Mutations of an antibody Fv against SR1 protein

The target is SR1 protein, with the sequence: MLTIKCADCKTKIMKYKKIGRGKVLRCYRDRITRLYDYKVEGDELKCGNCGNVIGDIEKKQVDMNQHSFTYSGHKEKK

Starting Fv, numbered sequentially along the heavy chain (HC) and the light chain (LC): VH: EVQLLESGPGLVKPSQTLSLTCTVSGGSVSDLRYLRSWIRQHPGKGLEWIGYILSSFLEIYNPSLKSRVAMSVDTSKNQFSLTLSSVTAADTAVYYCARVKAPYEIFEIWGQGTLVTVSS VL: DIQMTQSPSSLSASVGDRVTIACRASQSIDDDLNWYQQKPGKAPKLLIYAADNLASGVPSRFSGSGSGTDFTLTISSVRPEDFATYFCQQYEEQPTTFGQGTKVDIK

Predicted complex (target, then binder):
């Protein structure tokens, strides 16, 4: 389980169940387990505190903006 | 003033599907600032969270209920709904709909609650 | 799942008494805890969020404290309108879970 934070202001955005040890390129919508300080405008998921664009919302996933977020926690084993 | 009102049958037979609707007035069910939730309160027990829905973006369910539960939003009627399949007597509870505000997961506006009894 | 255990299950108090209600989490939840008041036949109402922040419109006689696993709701001087059931809620980890409630009755 990862906690995703805004890279600009360090505000918590969401918790995500990352399976596998790779980069967080996408967050599948059915593995997002918690929302924190978020904002949705059009197809963009943004930090609710500062407006930094965290990723683009697609049909089944959020395509993550790789420099916009940091994370902590543990990636789940396959 | 935003208000929530639950509606649906008060009595459901075992093995059937429980269906409830929450009607939103004074606001929009499509307001993405807010999660929409169902919570139930069992007789003589505390509250149990059922799930969240955020418009068409996100549905998050309590893992204990995930195999039996679905939620949906009807923007044309300004409503959101709950279905719970294969009910038993253990599903007897007062069901509340609620508006939830992140980041503190505050259940800030609740409906009046509706008692659903599962009995033969 | 994180279990929330409240104590006591019920208590009796006189108007003007100091009332203290405890909530214990089965694992650390930092300060991710809210308190609610519920009167008979009514939905719960928020009192405290994030362990110690008073919700808008809630009287200052209510306060919250704690972090980690042990949390306390305090009513400094109980009034007649405070006789109700009180619930804690953790939101650190899904599923969000509630304590079983503490009923505060008039003595």
């Amino acid at each position: 389980m990862l906690t995703i934070k805004c890279a600009d202001c360090k505000t918590k955005i969401m918790k995500y169940k990352k399976i596998g040890r790779g980069k967080v390129l996408r967050c599948y919508r059915d593995r997002i387990t918690r929302l924190y300080d978020y904002k949705v405008e059009g197809d963009e998921l943004k930090c609710g505190n500062c407006g930094n664009v965290i990723g683009d919302i697609e049909k089944k996933q959020v395509d993550m903006n790789q420099h916009s977020f940091t994370y902590s926690g543990h990636k789940e084993k396959k | 003033e935003v208000q929530l009102l639950e509606s649906g049958p008060g009595l459901v037979k075992p093995s059937q599907t429980l269906s409830l609707t929450c009607t939103v007035s004074g606001g929009s069910v499509s307001d993405l600032r807010y999660l929409r939730s169902w919570i139930r309160q069992h007789p003589g027990k505390g509250l149990e969270w059922i799930g969240y829905i955020l418009s068409s973006f996100l549905e998050i369910y309590n893992p204990s209920l995930k195999s039996r539960v679905a939620m949906s939003v009807d923007t044309s009627k300004n409503q959101f709904s709950l279905t719970l399949s294969s009910v038993t007597a253990a599903d007897t509870a007062v069901y509340y709909c609620a508006r939830v505000k992140a980041p503190y997961e505050i259940f800030e506006i609740w409906g009046q609650g509706t008692l659903v009894t599962v009995s033969s | 799942d994180i279990q929330m255990t409240q104590s006591p299950s019920s208590l009796s108090a006189s108007v003007g008494d100091r009332v203290t209600i405890a909530c214990r989490a089965s694992q650390s939840i930092d300060d991710d805890l809210n308190w609610y008041q519920q009167k008979p036949g009514k939905a719960p109402k928020l009192l405290i969020y994030a362990a110690d922040n008073l919700a808008s419109g809630v009287p200052s006689r209510f306060s919250g404290s704690g972090s980690g696993t042990d949390f306390t709701l305090t009513i400094s001087s109980v009034r007649p309108e405070d006789f109700a059931t009180y619930f804690c809620q953790q939101y650190e980890e899904q599923p969000t879970t509630f304590g079983q409630g503490t009923k505060v009755d008039i003595k």

All structures are computed, and every binding outcome is derived from them rather than measured.

(1) For the mutant HC S55→G/HC P103→K, predicted target binding is enhanced over the starting design. In CDR-H3, HC P103 rests against target Y36 and D37. Lysine keeps the D37 contact, adds a salt bridge to it, and forms a backbone-to-backbone hydrogen bond with Y36, for which proline lacks the amide hydrogen. Nearby, HC A102 gains contact with target L35. HC position 55 in CDR-H2 has no stable target contact with either residue. The lysine is a plausible source of the gain, but it is not tested alone. The double mutant becomes the baseline.

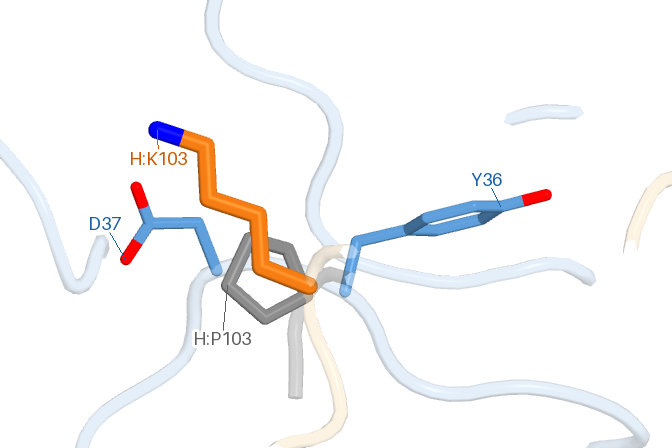
HC P103→K beside target Y36 and D37, with the old side chain gray, the new one orange and target residues blue. The close-ups each come from a single predicted structure, whose polar contacts are dashed; the text follows the consensus of the predictions, so the two can differ.

(2) Model output for HC Y34→S/HC L58→I/LC E92→D indicates essentially unaltered binding. In CDR-H2, HC L58 lies against target R29, I32 and L35, whereas isoleucine retains only I32. LC position 92 in CDR-L3 moves its backbone hydrogen bond from target K15 to R34, and HC position 34 in CDR-H1 stays peripheral. HC F57 gains target Q61 but loses V40 and its bond to R29, while HC L54 leaves target Y38. The rearrangement appears to be tolerated, and the baseline stands.

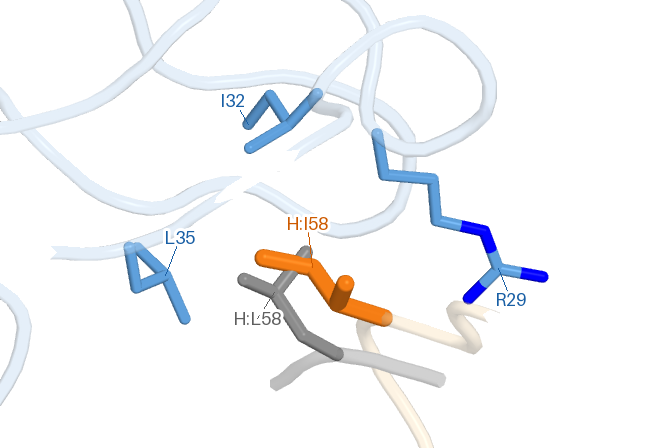
HC L58→I with target R29, I32 and L35.

(3) The HC E105→Y variant's predicted affinity probably sinks below the baseline. This CDR-H3 glutamate lies against target R34 and forms a salt bridge with it. Tyrosine keeps the packing but cannot pair the charge, which suggests that shape alone is insufficient here. Contacts of HC F57 with target V40 and of HC A102 with target Y36 also lapse. Glutamate is retained.

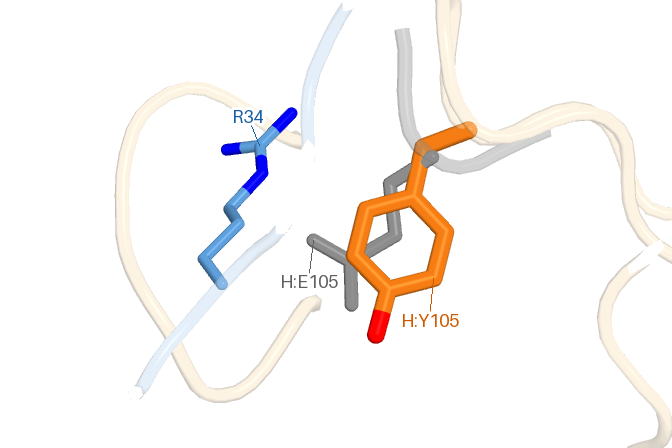
HC E105→Y with target R34.

(4) In the predictions, HC E105→R appears to compromise binding severely. No reliable complex emerges, so the new contacts cannot be described. Arginine would place a positive charge where glutamate pairs with target R34. Repulsion added to the lost salt bridge could explain why it fares worse than neutral tyrosine. The mutation is discarded.

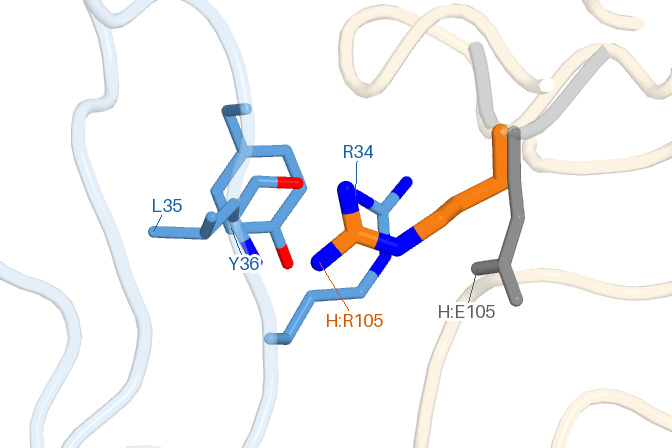
HC E105→R laid onto the earlier design's pose, with target R34, L35 and Y36.

(5) For the mutant HC L54→Y, modelled target binding is sharply diminished. The CDR-H2 leucine sits against target Y38 in the baseline, but the tyrosine variant cannot be placed on the target with confidence. One inference is that this space accommodates leucine better than a larger, rigid ring with a polar tip. Leucine stays.

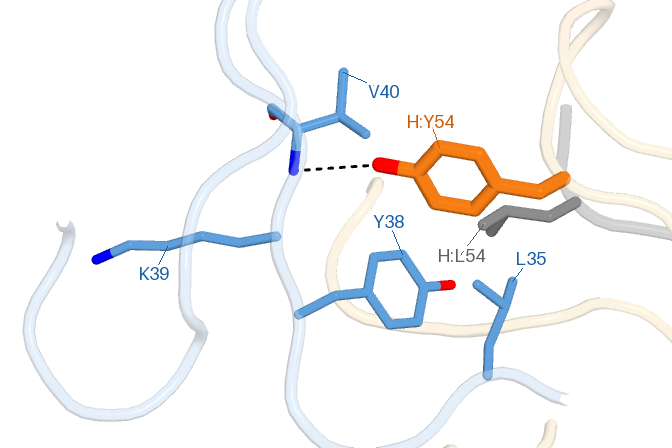
HC L54→Y with target L35, Y38, K39 and V40.

(6) Model output for LC Y91→G indicates improved binding. In the baseline, this CDR-L3 tyrosine only grazes target R34. Glycine forms a backbone hydrogen bond to R34, although HC A102 loses contact with target Y36. The starting design makes the same bond with tyrosine, so glycine is not required for it, but a more flexible loop may reach it more readily in this background. The mutation joins the baseline.

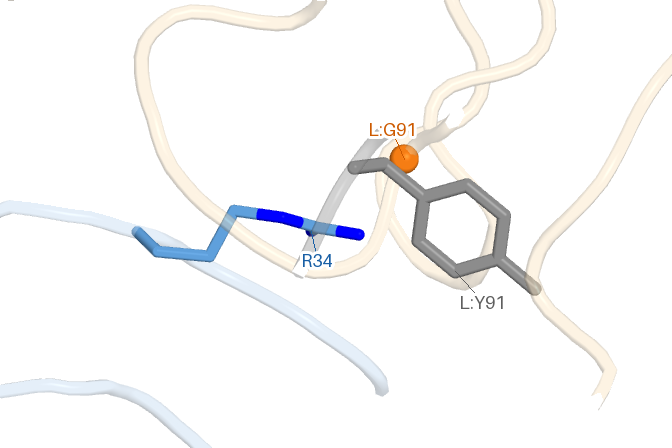
LC Y91→G with target R34.

(7) The HC L54→I variant's computed affinity probably falls short of the baseline. Leucine contacts target Y38, whereas isoleucine turns to target L35. HC L35 takes up contact with Y38, and HC R33 loses its backbone hydrogen bond to that tyrosine. Because the two isomers are similarly hydrophobic, this result and that of variant 5 suggest sensitivity to side-chain shape. The baseline is kept.

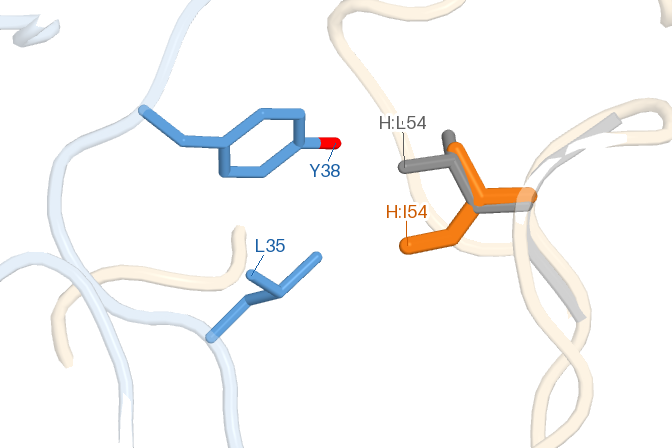
HC L54→I with target L35 and Y38.

(8) In the predictions, HC L32→N/HC K103→S/LC Q94→H appears to weaken binding. In CDR-H1, asparagine preserves the leucine's backbone bond to target Y38 and its contact with V40. In CDR-L3, histidine improves on the glutamine's marginal contacts, bonding to the target T33 backbone and lying against R34. HC S103 keeps a backbone bond to target R34 but loses the one to Y36, and a hydrogen bond replaces the D37 salt bridge. These losses may outweigh the gains, though no mutation is isolated. None is adopted.

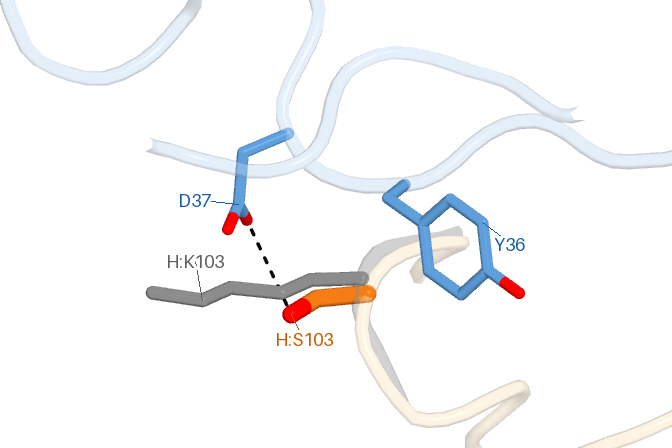
HC K103→S with target Y36 and D37.

(9) For the mutant HC L35→G/HC L54→R, predicted target binding is greatly diminished, and no dependable pose results. In the baseline, HC L35 in CDR-H1 lightly brushes target L35 and Y38, and HC L54 lies against Y38. Glycine could leave a cavity or loosen the loop, while arginine brings a long, charged side chain to a hydrophobic patch. Either may be responsible, and both leucines are kept.

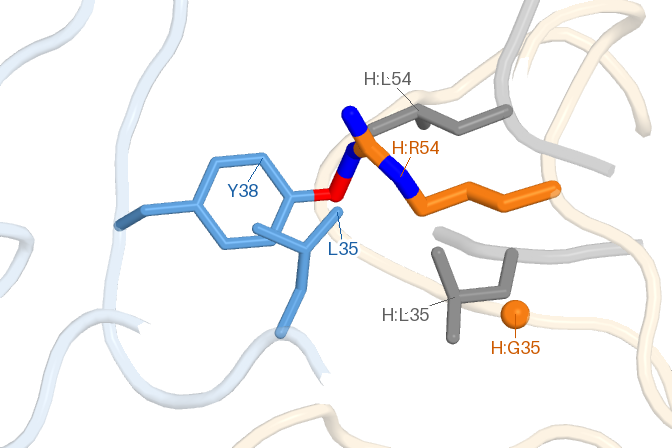
HC L35→G/HC L54→R with target L35 and Y38.

(10) Model output for LC E92→F/LC Q94→D indicates impaired binding. In the current baseline, LC E92 forms salt bridges with target K12 and K15. Phenylalanine loses these and retains only the backbone bond to target Y36. LC D94 gains a salt bridge with target R34, but HC K103 loses its backbone bond to that arginine, and HC F57 leaves target V40. The new charge pair seems not to compensate for the losses. The baseline is unchanged.

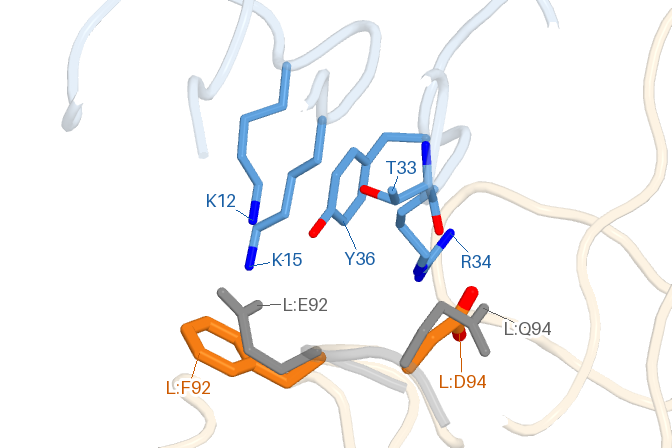
LC E92→F/LC Q94→D with target K12, K15, T33, R34 and Y36.

(11) The HC A102→P/HC E105→A variant's modelled affinity probably drops below the baseline. Proline keeps the alanine's backbone bond to target R34 and its contact with Y38, but loses target L35. HC A105 scarcely reaches R34 and cannot form the salt bridge, and HC R33 no longer bonds to target Y38. The result agrees with a preference for an acid at HC 105, although the proline may contribute. Neither mutation is carried forward.

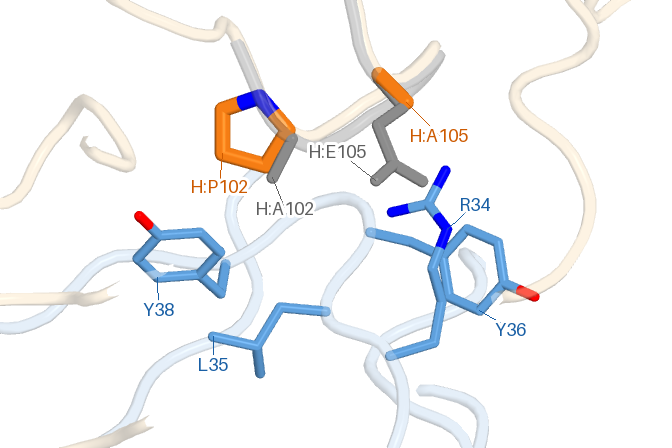
HC A102→P/HC E105→A with target R34, L35, Y36 and Y38.

(12) In the predictions, HC R33→F/HC L58→D/LC E92→Y appears to damage binding heavily, leaving no trustworthy complex. In the baseline, HC R33 in CDR-H1 makes a backbone bond to target Y38, HC L58 covers target R29, I32 and L35, and LC E92 pairs with target K12 and K15. Aspartate would suit the hydrophobic part of the leucine's site poorly, and tyrosine cannot pair with the lysines. The individual effects cannot be separated, and all three mutations are dropped.

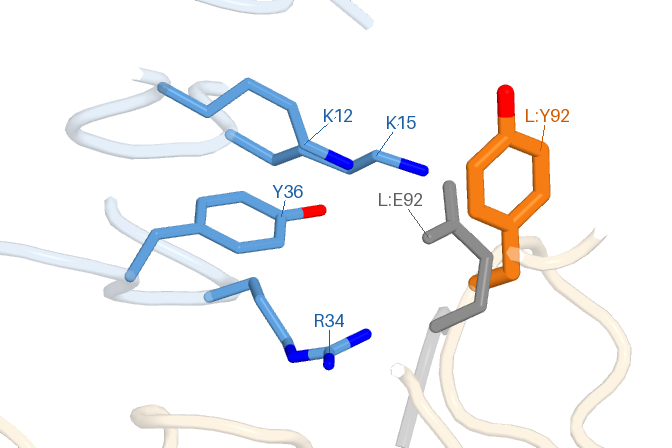
LC E92→Y with target K12, K15, R34 and Y36.

(13) For the mutant HC Y34→R/HC Y104→R/LC D32→Y, computed target binding is diminished. Like the tyrosines they replace, the arginines stay at the margin, HC 34 near target Y38 and HC 104, in CDR-H3, near target R34. In CDR-L1, tyrosine settles against target Y36, which the aspartate only skims, while HC R33 loses its bond to target Y38. These contacts explain little, but a more positive binder may be disfavored near target K12 and R34. The baseline holds.

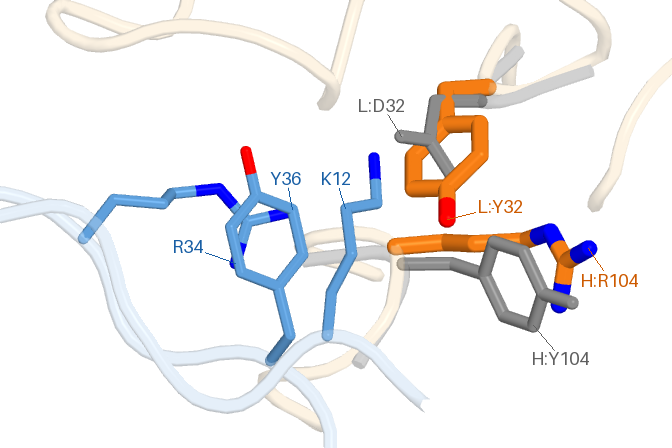
HC Y104→R/LC D32→Y with target K12, R34 and Y36.

(14) Model output for HC R33→D/LC D30→G/LC G91→Y indicates improved binding. HC D33 exchanges the arginine's backbone bond to target Y38 for a hydrogen bond to the target V40 backbone, where a carboxylate is a suitable acceptor. LC position 30 in CDR-L1 has no lasting contact before or after. The restored LC Y91 keeps the backbone bond to target R34, and LC E92 gains one. HC F57 trades target V40 for Q61, HC L54 leaves target Y38, and HC L58 leaves target R29. The aspartate is a plausible but unisolated contributor. All three mutations enter the baseline.

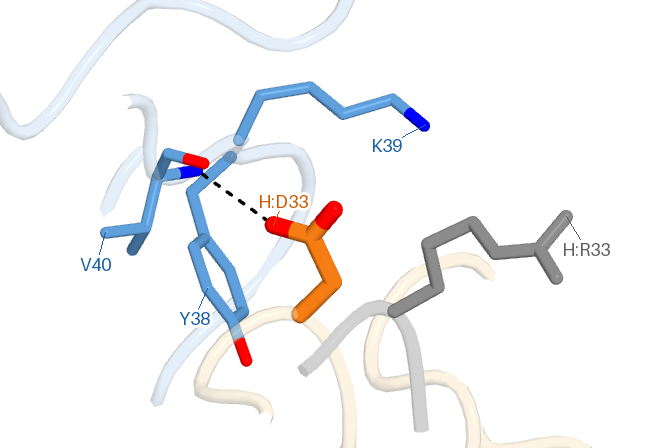
HC R33→D with target Y38, K39 and V40.

(15) The HC L35→F variant's predicted affinity probably slips below the baseline. Phenylalanine packs firmly against target L35 and Y38, which leucine hardly reaches, and HC L54 and HC L58 regain target Y38 and R29, respectively. However, HC D33 loses its bond to target V40, and HC F57 loses target I32 and Q61. The larger ring may gain local packing by displacing more useful contacts. Leucine is retained.

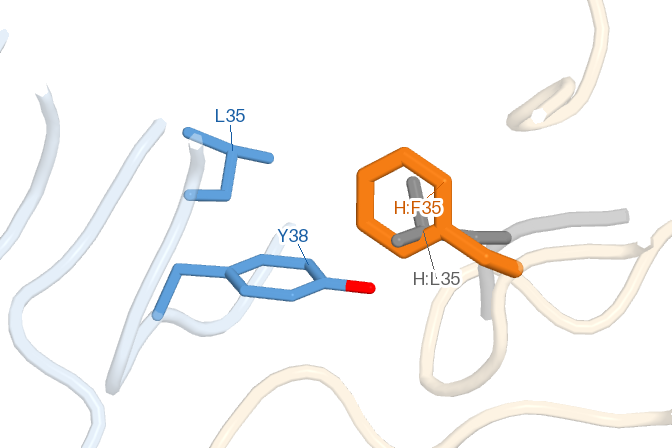
HC L35→F with target L35 and Y38.

(16) In the predictions, HC D33→E appears to be neutral for binding. Glutamate makes the same hydrogen bond to the target V40 backbone as aspartate, suggesting that the site accepts a carboxylate at either length. The baseline keeps aspartate.

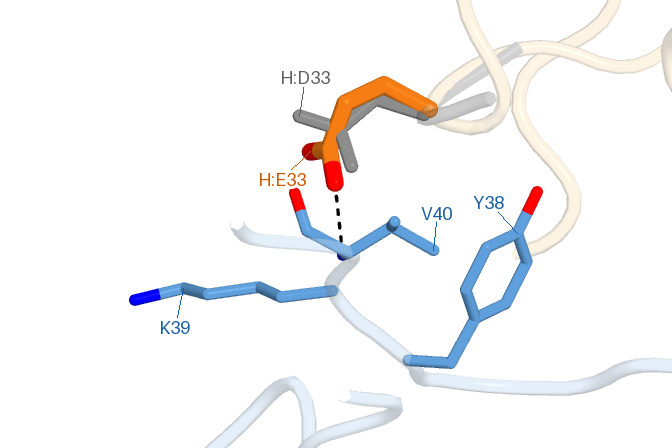
HC D33→E with target Y38, K39 and V40.

(17) For the mutant HC F57→D/HC I60→L, modelled target binding is drastically diminished, and the pose is unresolved. In the baseline CDR-H2, HC F57 spans target R29, I32, I57, Q61 and V62, while HC I60 rests on target T33. A small, charged aspartate would leave this largely hydrophobic surface poorly covered. That is the likelier cause, although the conservative leucine mutation is not tested separately. Neither is adopted.

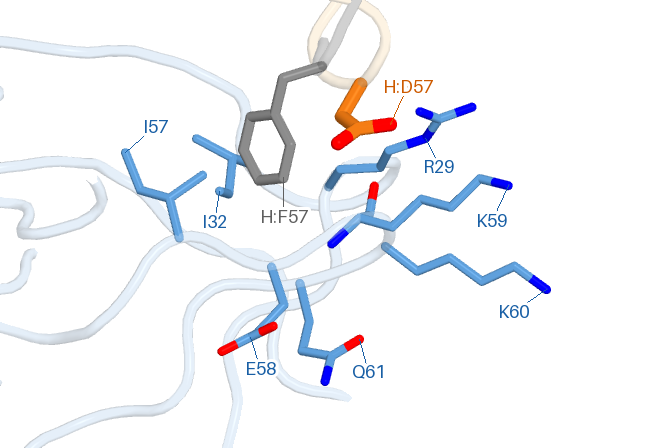
HC F57→D laid onto the earlier design's pose, with target R29, I32, I57, E58, K59, K60 and Q61.

Variant 14 is the best design overall, with a confidently modelled interface and predicted binding far better than that of the starting Fv. It carries HC R33→D/HC S55→G/HC P103→K/LC D30→G, and LC 91 is again tyrosine.

Final sequence: VH: EVQLLESGPGLVKPSQTLSLTCTVSGGSVSDLDYLRSWIRQHPGKGLEWIGYILGSFLEIYNPSLKSRVAMSVDTSKNQFSLTLSSVTAADTAVYYCARVKAKYEIFEIWGQGTLVTVSS VL: DIQMTQSPSSLSASVGDRVTIACRASQSIGDDLNWYQQKPGKAPKLLIYAADNLASGVPSRFSGSGSGTDFTLTISSVRPEDFATYFCQQYEEQPTTFGQGTKVDIK

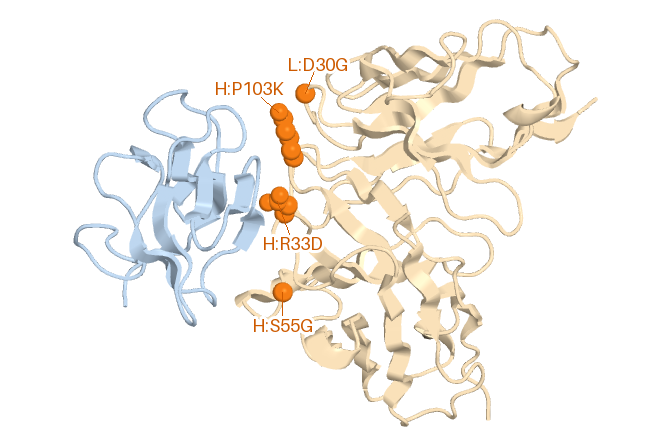
The whole final complex, with the target pale blue, the binder pale orange and side chains that differ from the start shown as orange spheres.

The predictions favor a binder that matches the charges and exposed backbone of the target segment from R34 to V40. The clearest preference is for an acid at HC 105 to pair with target R34, which also receives backbone bonds from LC 91 and LC 92. Lysine at HC 103 suits target D37 and the Y36 backbone, and either acid at HC 33 bonds to the target V40 backbone, though both positions gain their residues only in combination with other mutations.

Around these polar contacts, the models favor hydrophobic side chains of fitting size. The aromatic HC F57 covers the patch around target I32, I57 and V62, HC L58 meets target I32 and L35, and HC I60 meets target T33. The small HC A102 lies against target L35 and Y38, while HC L32 packs against target V40 and bonds to Y38 through its backbone. Leucine remains preferred at HC 35 and HC 54, even though neither has a firm target contact in the final model.

The predictions disfavor removing or reversing the charge at HC 105, enlarging HC 35 and reshaping HC 54. On the weaker evidence of combined mutations, they also disfavor acids at HC 57 and HC 58, aromatics at LC 92 and added positive charge near target R34. An extra contact offers no predicted advantage in itself when better ones may be lost to make it.